# Mutating a minibinder against a Galdieria VOC domain-containing protein

The target is a VOC domain-containing protein from Galdieria: MKANLDHIVINAFDVDILLRFYSDLLEFPSVRLTEWRQGKVPFPSVRLNEETIIDLFPAKLWKGESNVVRDSTTLNVNHFCITLAKTDWNYLVKKLAQHNINPESGPKVLFGAKGNGTSIYIRDPENNLVELRYYED

The starting minibinder is: SPLSEEEKRERIRAEQRRYLAALRSLRESFERHLAETGDPDDYAKFYAAALATTRRFQRRVREILAQ

This is the structural model for those sequences.
């Protein structure tokens, strides 16, 4: 069986704070942002490439009255990884340093989908662990 | 003494409301500064405050659940 990852969904407490991180800082284009602000769609996304997006669920879509413990605790997902071209990875590493955003870990050489790659680990403002990696060509 | 499950839920709901208000306040303050100056703001301070606020919220939830 073969598959591709189409998207992941972040249960956001504040979508706009996450947009500042993923769209403004990391420079991933927004998807349906204008439509979301107009109330035409229930959530915006950010785009990683032509095949993959990250959905940002506003609290009203996922925060329930009946399971506040689950809504307030971390799920069984440790992190997610975004692959970048080496030049874009180097650019973002420099930009993060300019904003005093230090990686929690790395640079390190670690095994990934295409074999060994170079990774850093950063936190978004809602404390999700994000791995940024590149592969040598 | 140990908290009941309902008491834990009530305290966590209060922490969630406080957290949401804190994030909204930080975001509105950053947006106001950016609009007033017209220049890129020092995103580093906003990022650090947001992350610290999130970690405090998560720590408070863990403390409540441990009781």
């Amino acid at each position: 069986m073969k598959a591709n990852l189409d998207h992941i969904v972040i249960n956001a407490f504040d979508v706009d704070i996450l947009l500042r991180f993923y769209s403004d800082l990391l420079e991933f284009p927004s998807v349906r942002l204008t439509e979301w602000r107009q109330g035409k769609v229930p959530f915006p996304s950010v785009r990683l490439n032509e095949e993959t997006i990250i959905d940002l669920f506003p609290a009203k879509l996922w925060k329930g009255e009946s399971n506040v413990v689950r809504d307030s605790t971390t799920l069984n997902v440790n992190h997610f990884c975004i692959t970048l071209a080496k030049t874009d990875w180097n650019y973002l590493v420099k930009k993060l340093a300019q904003h005093n955003i230090n990686p929690e870990s790395g640079p390190k050489v670690l095994f990934g989908a295409k074999g060994n790659g170079t990774s850093i680990y950063i936190r978004d403002p809602e404390n999700n662990l994000v791995e940024l990696r590149y592969y040598e060509d | 003494s140990p908290l009941s499950e309902e008491e834990k839920r009530e305290r966590i709901r209060a922490e969630q409301r406080r957290y949401l208000a804190a994030l909204r306040s930080l975001r509105e303050s950053f947006e106001r500064h950016l609009a007033e100056t017209g220049d890129p703001d020092d995103y580093a301070k906003f990022y650090a405050a947001a992350l610290a606020t999130t970690r405090r919220f998560q720590r408070r939830v863990r403390e409540i659940l441990a009781q």

All structures and outcomes here are computed predictions, untested by experiment.

## R13K and R55K

Can lysine replace two binder arginines? R13 touches the target's V68 and hydrogen-bonds to its E65 backbone. R55 bonds with target E104 and N127 but sits near the like-charged R123.

Predicted binding is unchanged. K13 forms a salt bridge with E65, while K55 gives up both E104 and the close approach to R123, so gains and losses may cancel. The starting design remains the template, the best design so far, on which each variant is built.

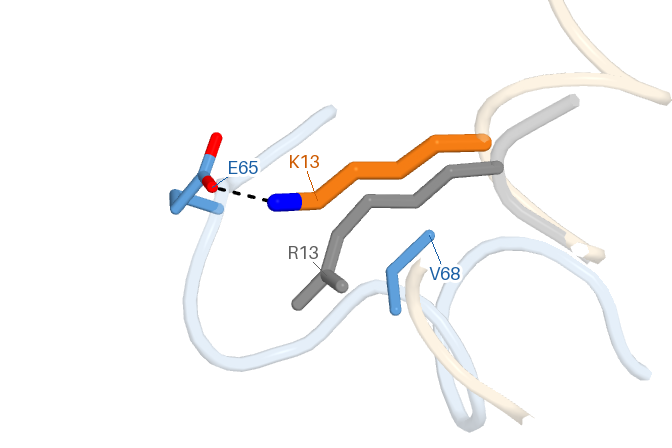
R13K beside target E65 and V68, with the old side chain gray, the new one orange and target residues blue. Dashes in these pictures mark polar contacts in a single prediction; the text follows the consensus of the predictions, so the two can differ.

## F30Y and E31Y

What do two tyrosines do beside the target's R20? Binder F30 rests against this arginine, and E31 only grazes it.

The pair is predicted to be tolerated, and the template stays. Y30 keeps the contact and Y31 adds a hydrogen bond to R20, perhaps worth little in competition with water.

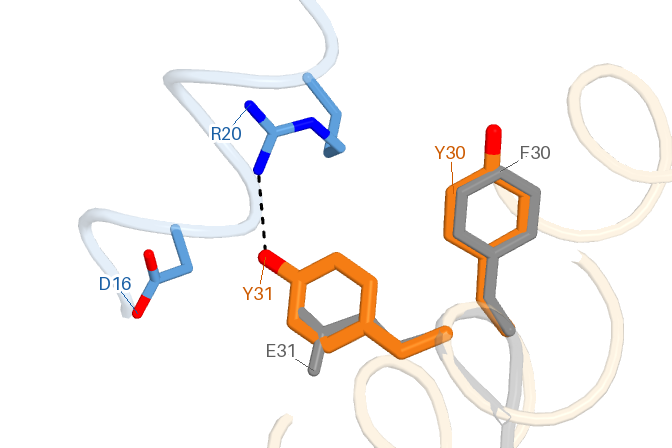
E31Y and F30Y with target D16 and R20.

## L20E and L23M

How replaceable are two leucines on the binder's first helix? L20 lies against target F13, and L23 against D14 and I17.

Predicted affinity holds steady, so neither mutation is kept. E20 still touches F13 and gains a salt bridge to target K63. M23 loses D14, which might offset that gain.

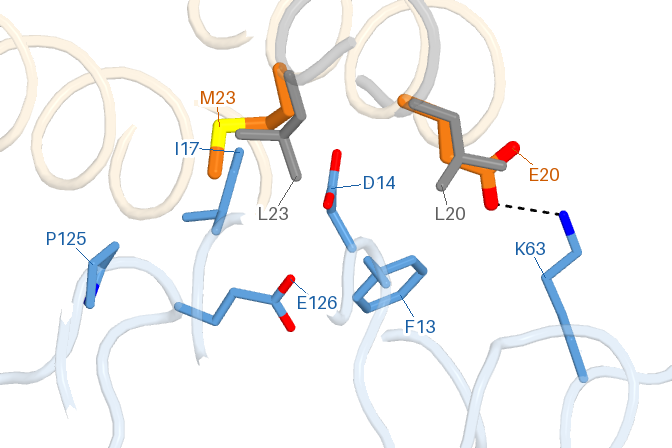
L23M and L20E with target F13, D14, I17 and K63.

## R55P and L65F

Can the binder's second helix take a proline and a phenylalanine? R55 bonds with the target's E104 and N127, and L65 touches its V69.

Predicted affinity decreases sharply, and the variant is dropped. It has no reliably modelled position on the target. Proline is a plausible culprit because it interrupts a helix's backbone hydrogen bonds, though F65 could contribute.

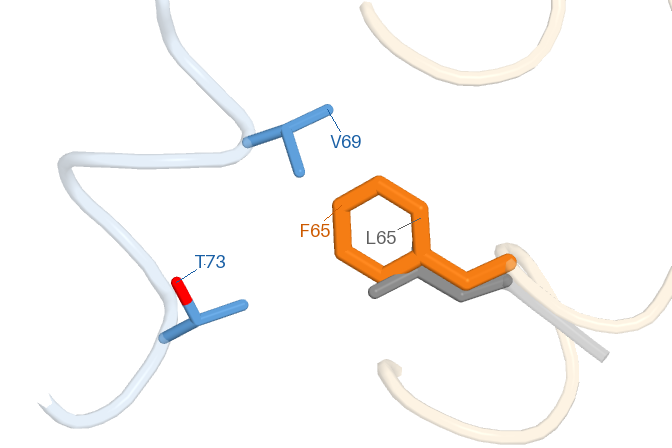
L65F near target V69 and T73, with the variant laid onto the earlier design's pose.

## Q16R, L23M, Y47I and L51A

What happens when both helices change? Binder Q16 contacts target V68 and S72, L23 meets D14 and I17, and L51 meets R123 and N127. Y47 nestles among target F21, I101 and P125 and hydrogen-bonds to the R123 backbone.

The set is predicted to be severely damaging and is discarded. Its placement is too uncertain to read contacts from. M23 was tolerated earlier, so suspicion falls on R16 and on the smaller side chains at 47 and 51.

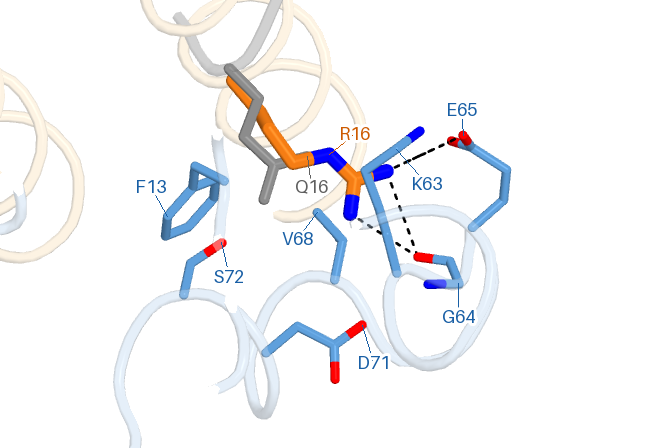
Q16R among target residues including F13, K63, V68 and S72.

## L23W and Y47I

Can an aromatic ring be added on one helix and removed from the other? Binder L23 touches target D14 and I17, while Y47 occupies the F21, I101 and P125 patch.

Predicted binding is greatly reduced, again without a dependable pose, and the template stands. Both variants carrying I47 fare badly, suggesting that isoleucine cannot match tyrosine's reach and hydrogen bond. Crowding by W23 may also matter.

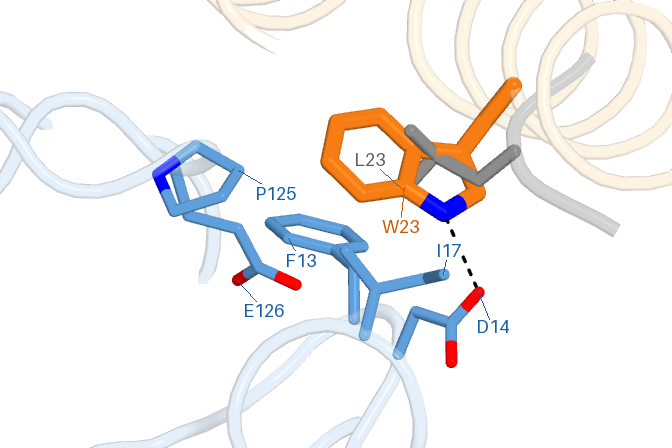
L23W with target F13, D14, I17, P125 and E126.

## I12L and V61H

Is the region near the binder's termini sensitive? I12 touches target V68, and V61 touches S72.

Predicted affinity is about the same, and both mutations are left behind. L12 also reaches V69, and H61 hydrogen-bonds to target D71 and the V68 backbone. Binder R13 and Q16 lose hydrogen bonds, however, so this looks like an even trade.

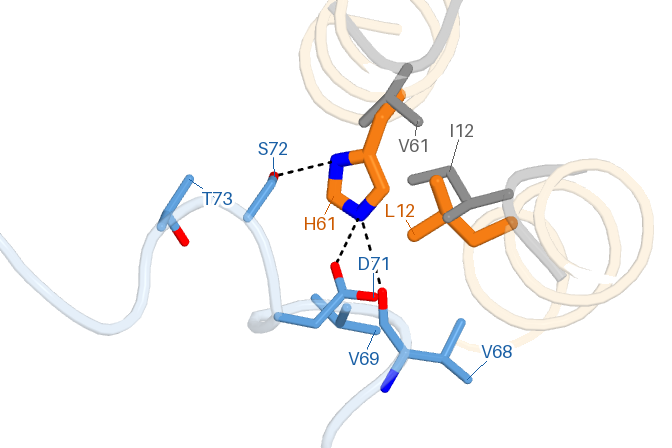
V61H and I12L with target V68, V69, D71 and S72.

## Y19W, L20V, Y43D and F46W

How does the interface respond to reshuffling its bulky residues? Binder Y19 and L20 contact target F13, Y43 covers L25, H99 and I101, and F46 meets I17 and R20.

Predicted affinity decreases, so the template is retained. V20 keeps F13 and both tryptophans reach additional residues, but D43 holds only H99. Trading a ring for a short acid beside hydrophobic L25 and I101 is a likely cost, though not an isolated one.

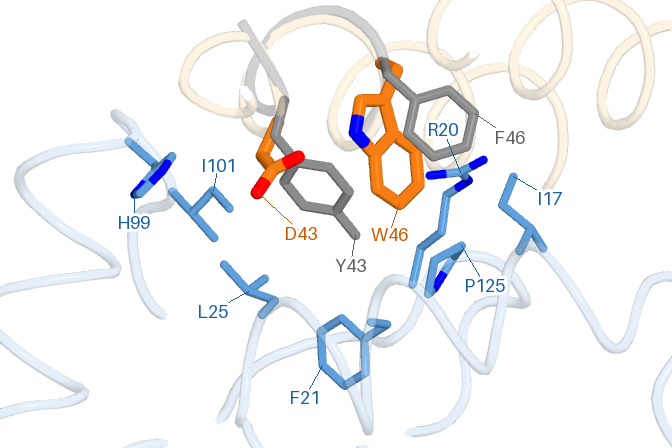
Y43D and F46W with target I17, R20, L25, H99 and I101.

## R13Y and Y47W

What about tyrosine at binder position 13 and tryptophan at 47? R13 contacts target E65 and V68, while Y47 meets F21, I101, P125 and the R123 backbone.

The combination is predicted to be damaging and is set aside. W47 preserves the tyrosine's contacts, whereas Y13 loses E65 and hardly reaches V68. Either that loss or a poorer fit of the larger ring could be responsible.

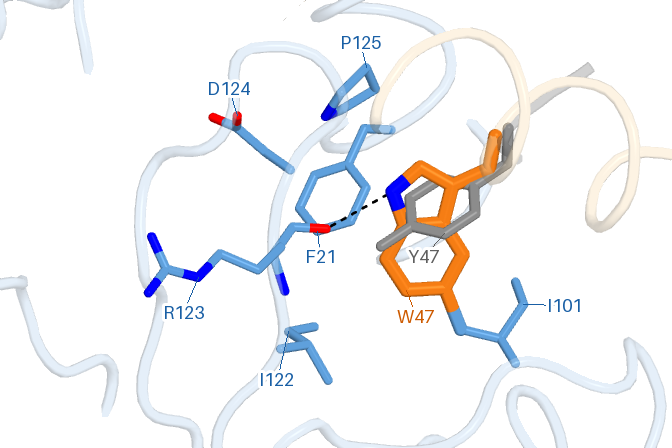
Y47W with target F21, I101, R123 and P125.

## L20Y and F30M

What if the binder gains a ring at 20 and loses one at 30? L20 touches target F13, and F30 touches R20.

Predicted binding is reduced, and the template stays. Y20 extends to target A59 and K63 and M30 keeps R20, although binder F46 loses that arginine. The contacts offer no clear explanation.

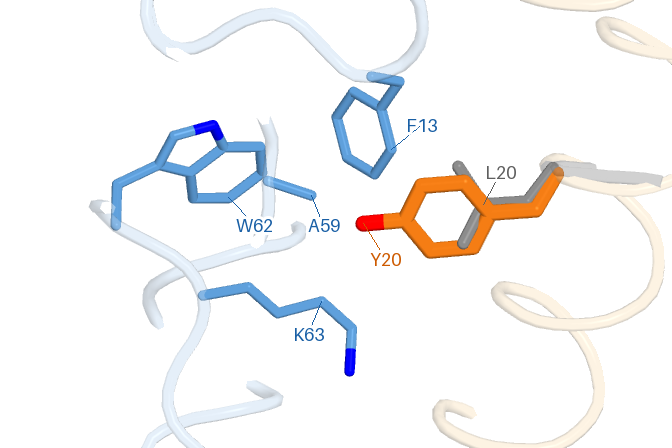
L20Y with target F13, A59, W62 and K63.

## R13I and F30Y

Does the binder need a polar residue at 13? R13 bonds to the target's E65 backbone and touches V68, while F30, also mutated here, lies against R20.

Predicted binding is unchanged, leaving the same template. I13 keeps only V68, and Y30 keeps R20. The E65 bond appears dispensable, so losing it probably does not explain the earlier Y13 result.

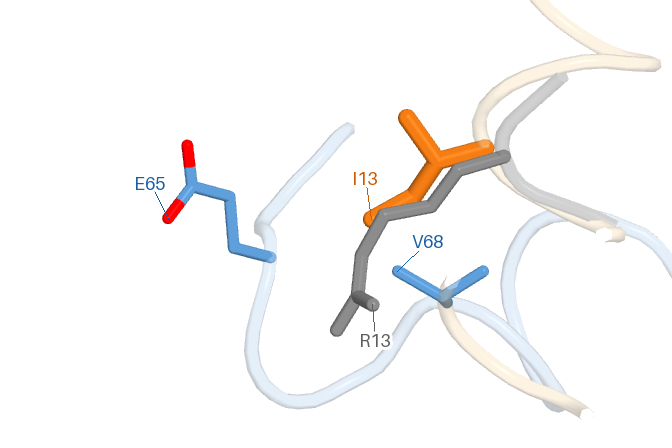
R13I with target E65 and V68.

## L20E and A44P

How does glutamate at 20 fare alongside proline at 44? Binder L20 touches target F13, and A44 touches H99.

Predicted affinity increases, and this variant becomes the template. E20 again pairs with target K63, and P44 keeps H99. Unlike position 55, position 44 lies near the helix's start, where proline can be stabilizing. E20 brought no gain alongside M23, so either P44 helps or M23 masked a benefit.

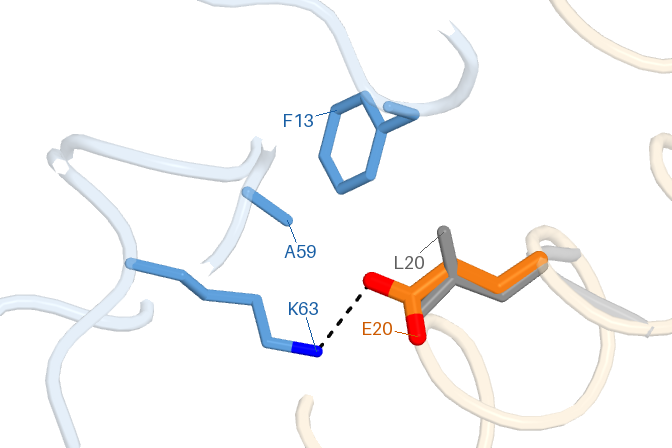
L20E with target F13, A59 and K63.

## R17D, F30Y, T54S and R55K

What do a charge reversal and three conservative swaps do? Binder R17 has no steady partner, F30 touches target R20, and T54 contacts E126 and the P125 backbone. R55 bonds with target E104 and N127, close to R123.

Predicted binding is improved, and all four enter the template. D17 forms a salt bridge with target K63, Y30 and S54 preserve their contacts, and K55 rests on N127. Since Y30 and K55 appeared in neutral variants, the added acid is an appealing explanation, but it is never tested alone.

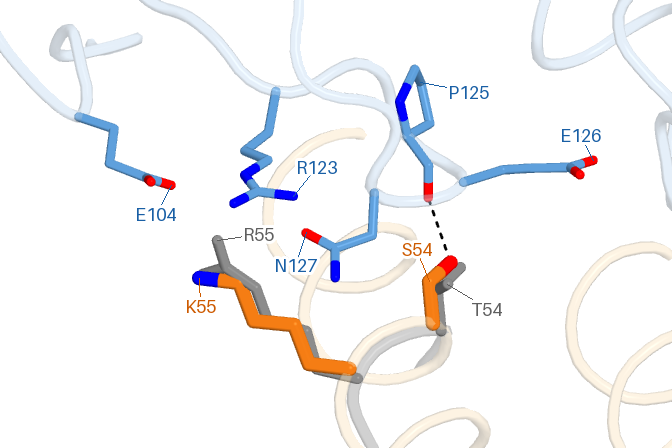
T54S and R55K with target E104, R123, P125, E126 and N127.

## P44L and R62H

Can leucine replace the binder's new proline while R62 becomes histidine? P44 touches target H99, and R62 has no lasting contact.

Predicted affinity decreases, so neither is adopted. L44 adds target N100, and H62 stays out of contact. This fits the idea that proline helps by shaping the helix, although H62 may share the blame.

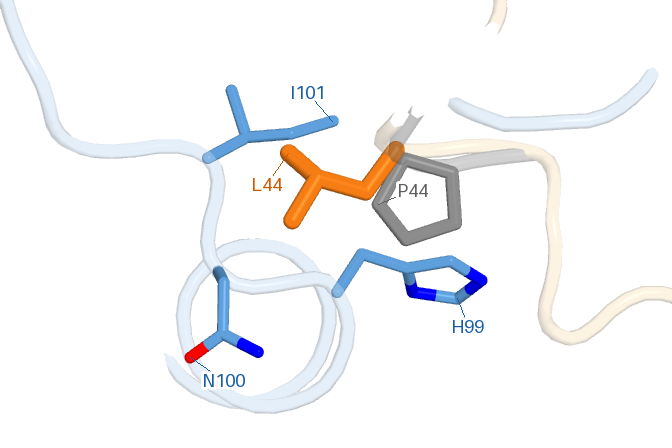
P44L with target H99, N100 and I101.

## L23A and R27K

Will shorter side chains serve around the target's I17? Binder L23 touches D14, I17 and E126, while R27 lies across D14, D16 and I17, forming a salt bridge with D14.

The pair is predicted to be damaging and is not kept. K27 pairs with both aspartates, but A23 merely brushes I17. Binder D17 and E31 also lose salt bridges, and S54 its hydrogen bond. Removing leucine's bulk may loosen the surrounding interface.

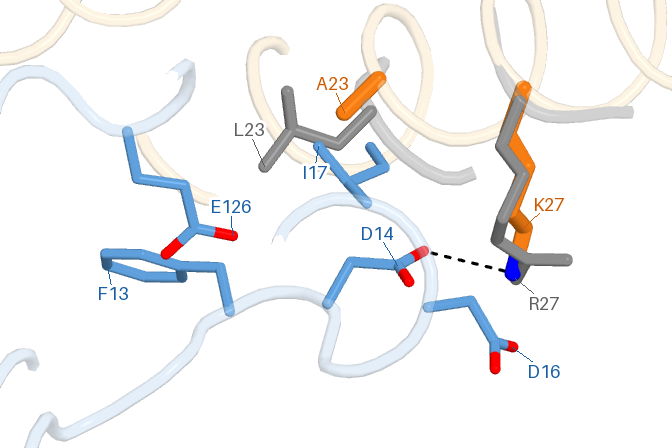
R27K and L23A with target D14, D16, I17 and E126.

## Y19I and F46L

Can aliphatic side chains replace two binder rings? Y19 touches target F13, and F46 touches I17.

The change is predicted to be advantageous, giving a new template. I19 keeps F13, while L46 makes only faint contact. Binder A50 now meets target I17 and P125, and L51 forms a backbone hydrogen bond with P125. Less bulk may let the second helix settle closer.

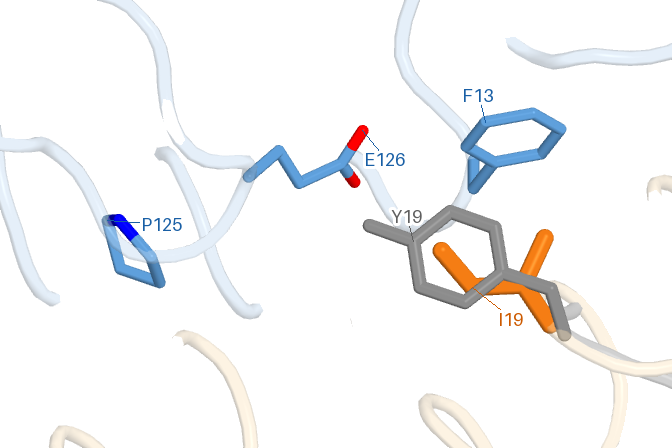
Y19I with target F13, P125 and E126.

## I19A, E20A, Y30W and L65I

What follows from two alanines, a tryptophan and an isoleucine? Binder I19 touches target F13, E20 pairs with K63, Y30 meets R20, and L65 meets T73.

Predicted binding is reduced, and the template stands. Both alanines touch F13 and W30 keeps R20, but E20's salt bridge is gone and I65 has no steady partner. Either loss could contribute.

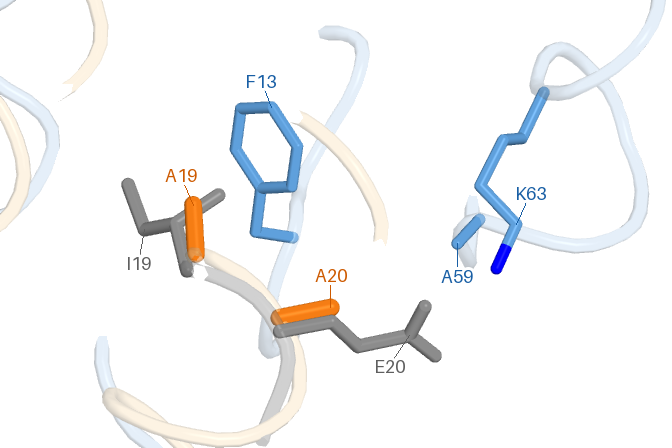
E20A and I19A with target F13, A59 and K63.

## What the predictions favor

The best design carries R17D, Y19I, L20E, F30Y, A44P, F46L, T54S and R55K. It has a confidently modelled interface and far better predicted binding than the start.

Its sequence is: SPLSEEEKRERIRAEQDRIEAALRSLRESYERHLAETGDPDDYPKLYAAALATSKRFQRRVREILAQ

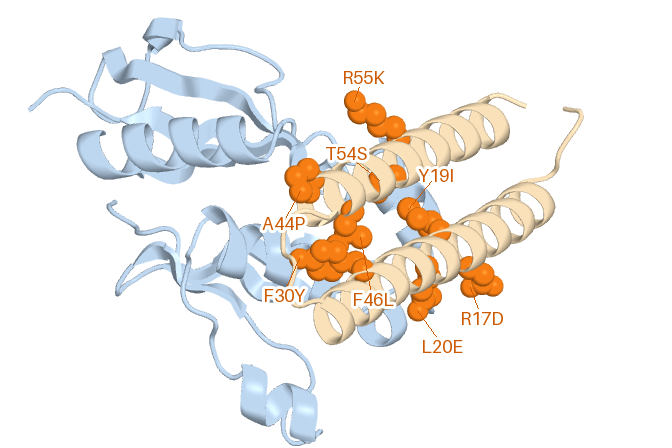
The final complex, with the target pale blue, the binder pale orange and side chains that differ from the start as orange spheres.

Because mutations always came in groups, these preferences are inferences. The predictions favor tyrosine at binder position 47, against the target's F21, I101 and P125. They also favor a ring at 43 beside target L25, a leucine-sized residue at 23 over I17, and proline at 44. Moderate aliphatic side chains suit 19 and 46, while a small hydroxyl residue at 54 bonds to the target's P125 backbone.

Around this core, the favored residues complement the target's charges: acids at binder 17 and 20 for K63, a base at 27 for D14, and phenylalanine or tyrosine at 30 against R20.

The predictions argue against mid-helix proline, isoleucine at 47, aspartate at 43 and alanine at 23. They also caution against bulk added just to reach more target residues, since every variant introducing tryptophan has lower predicted affinity.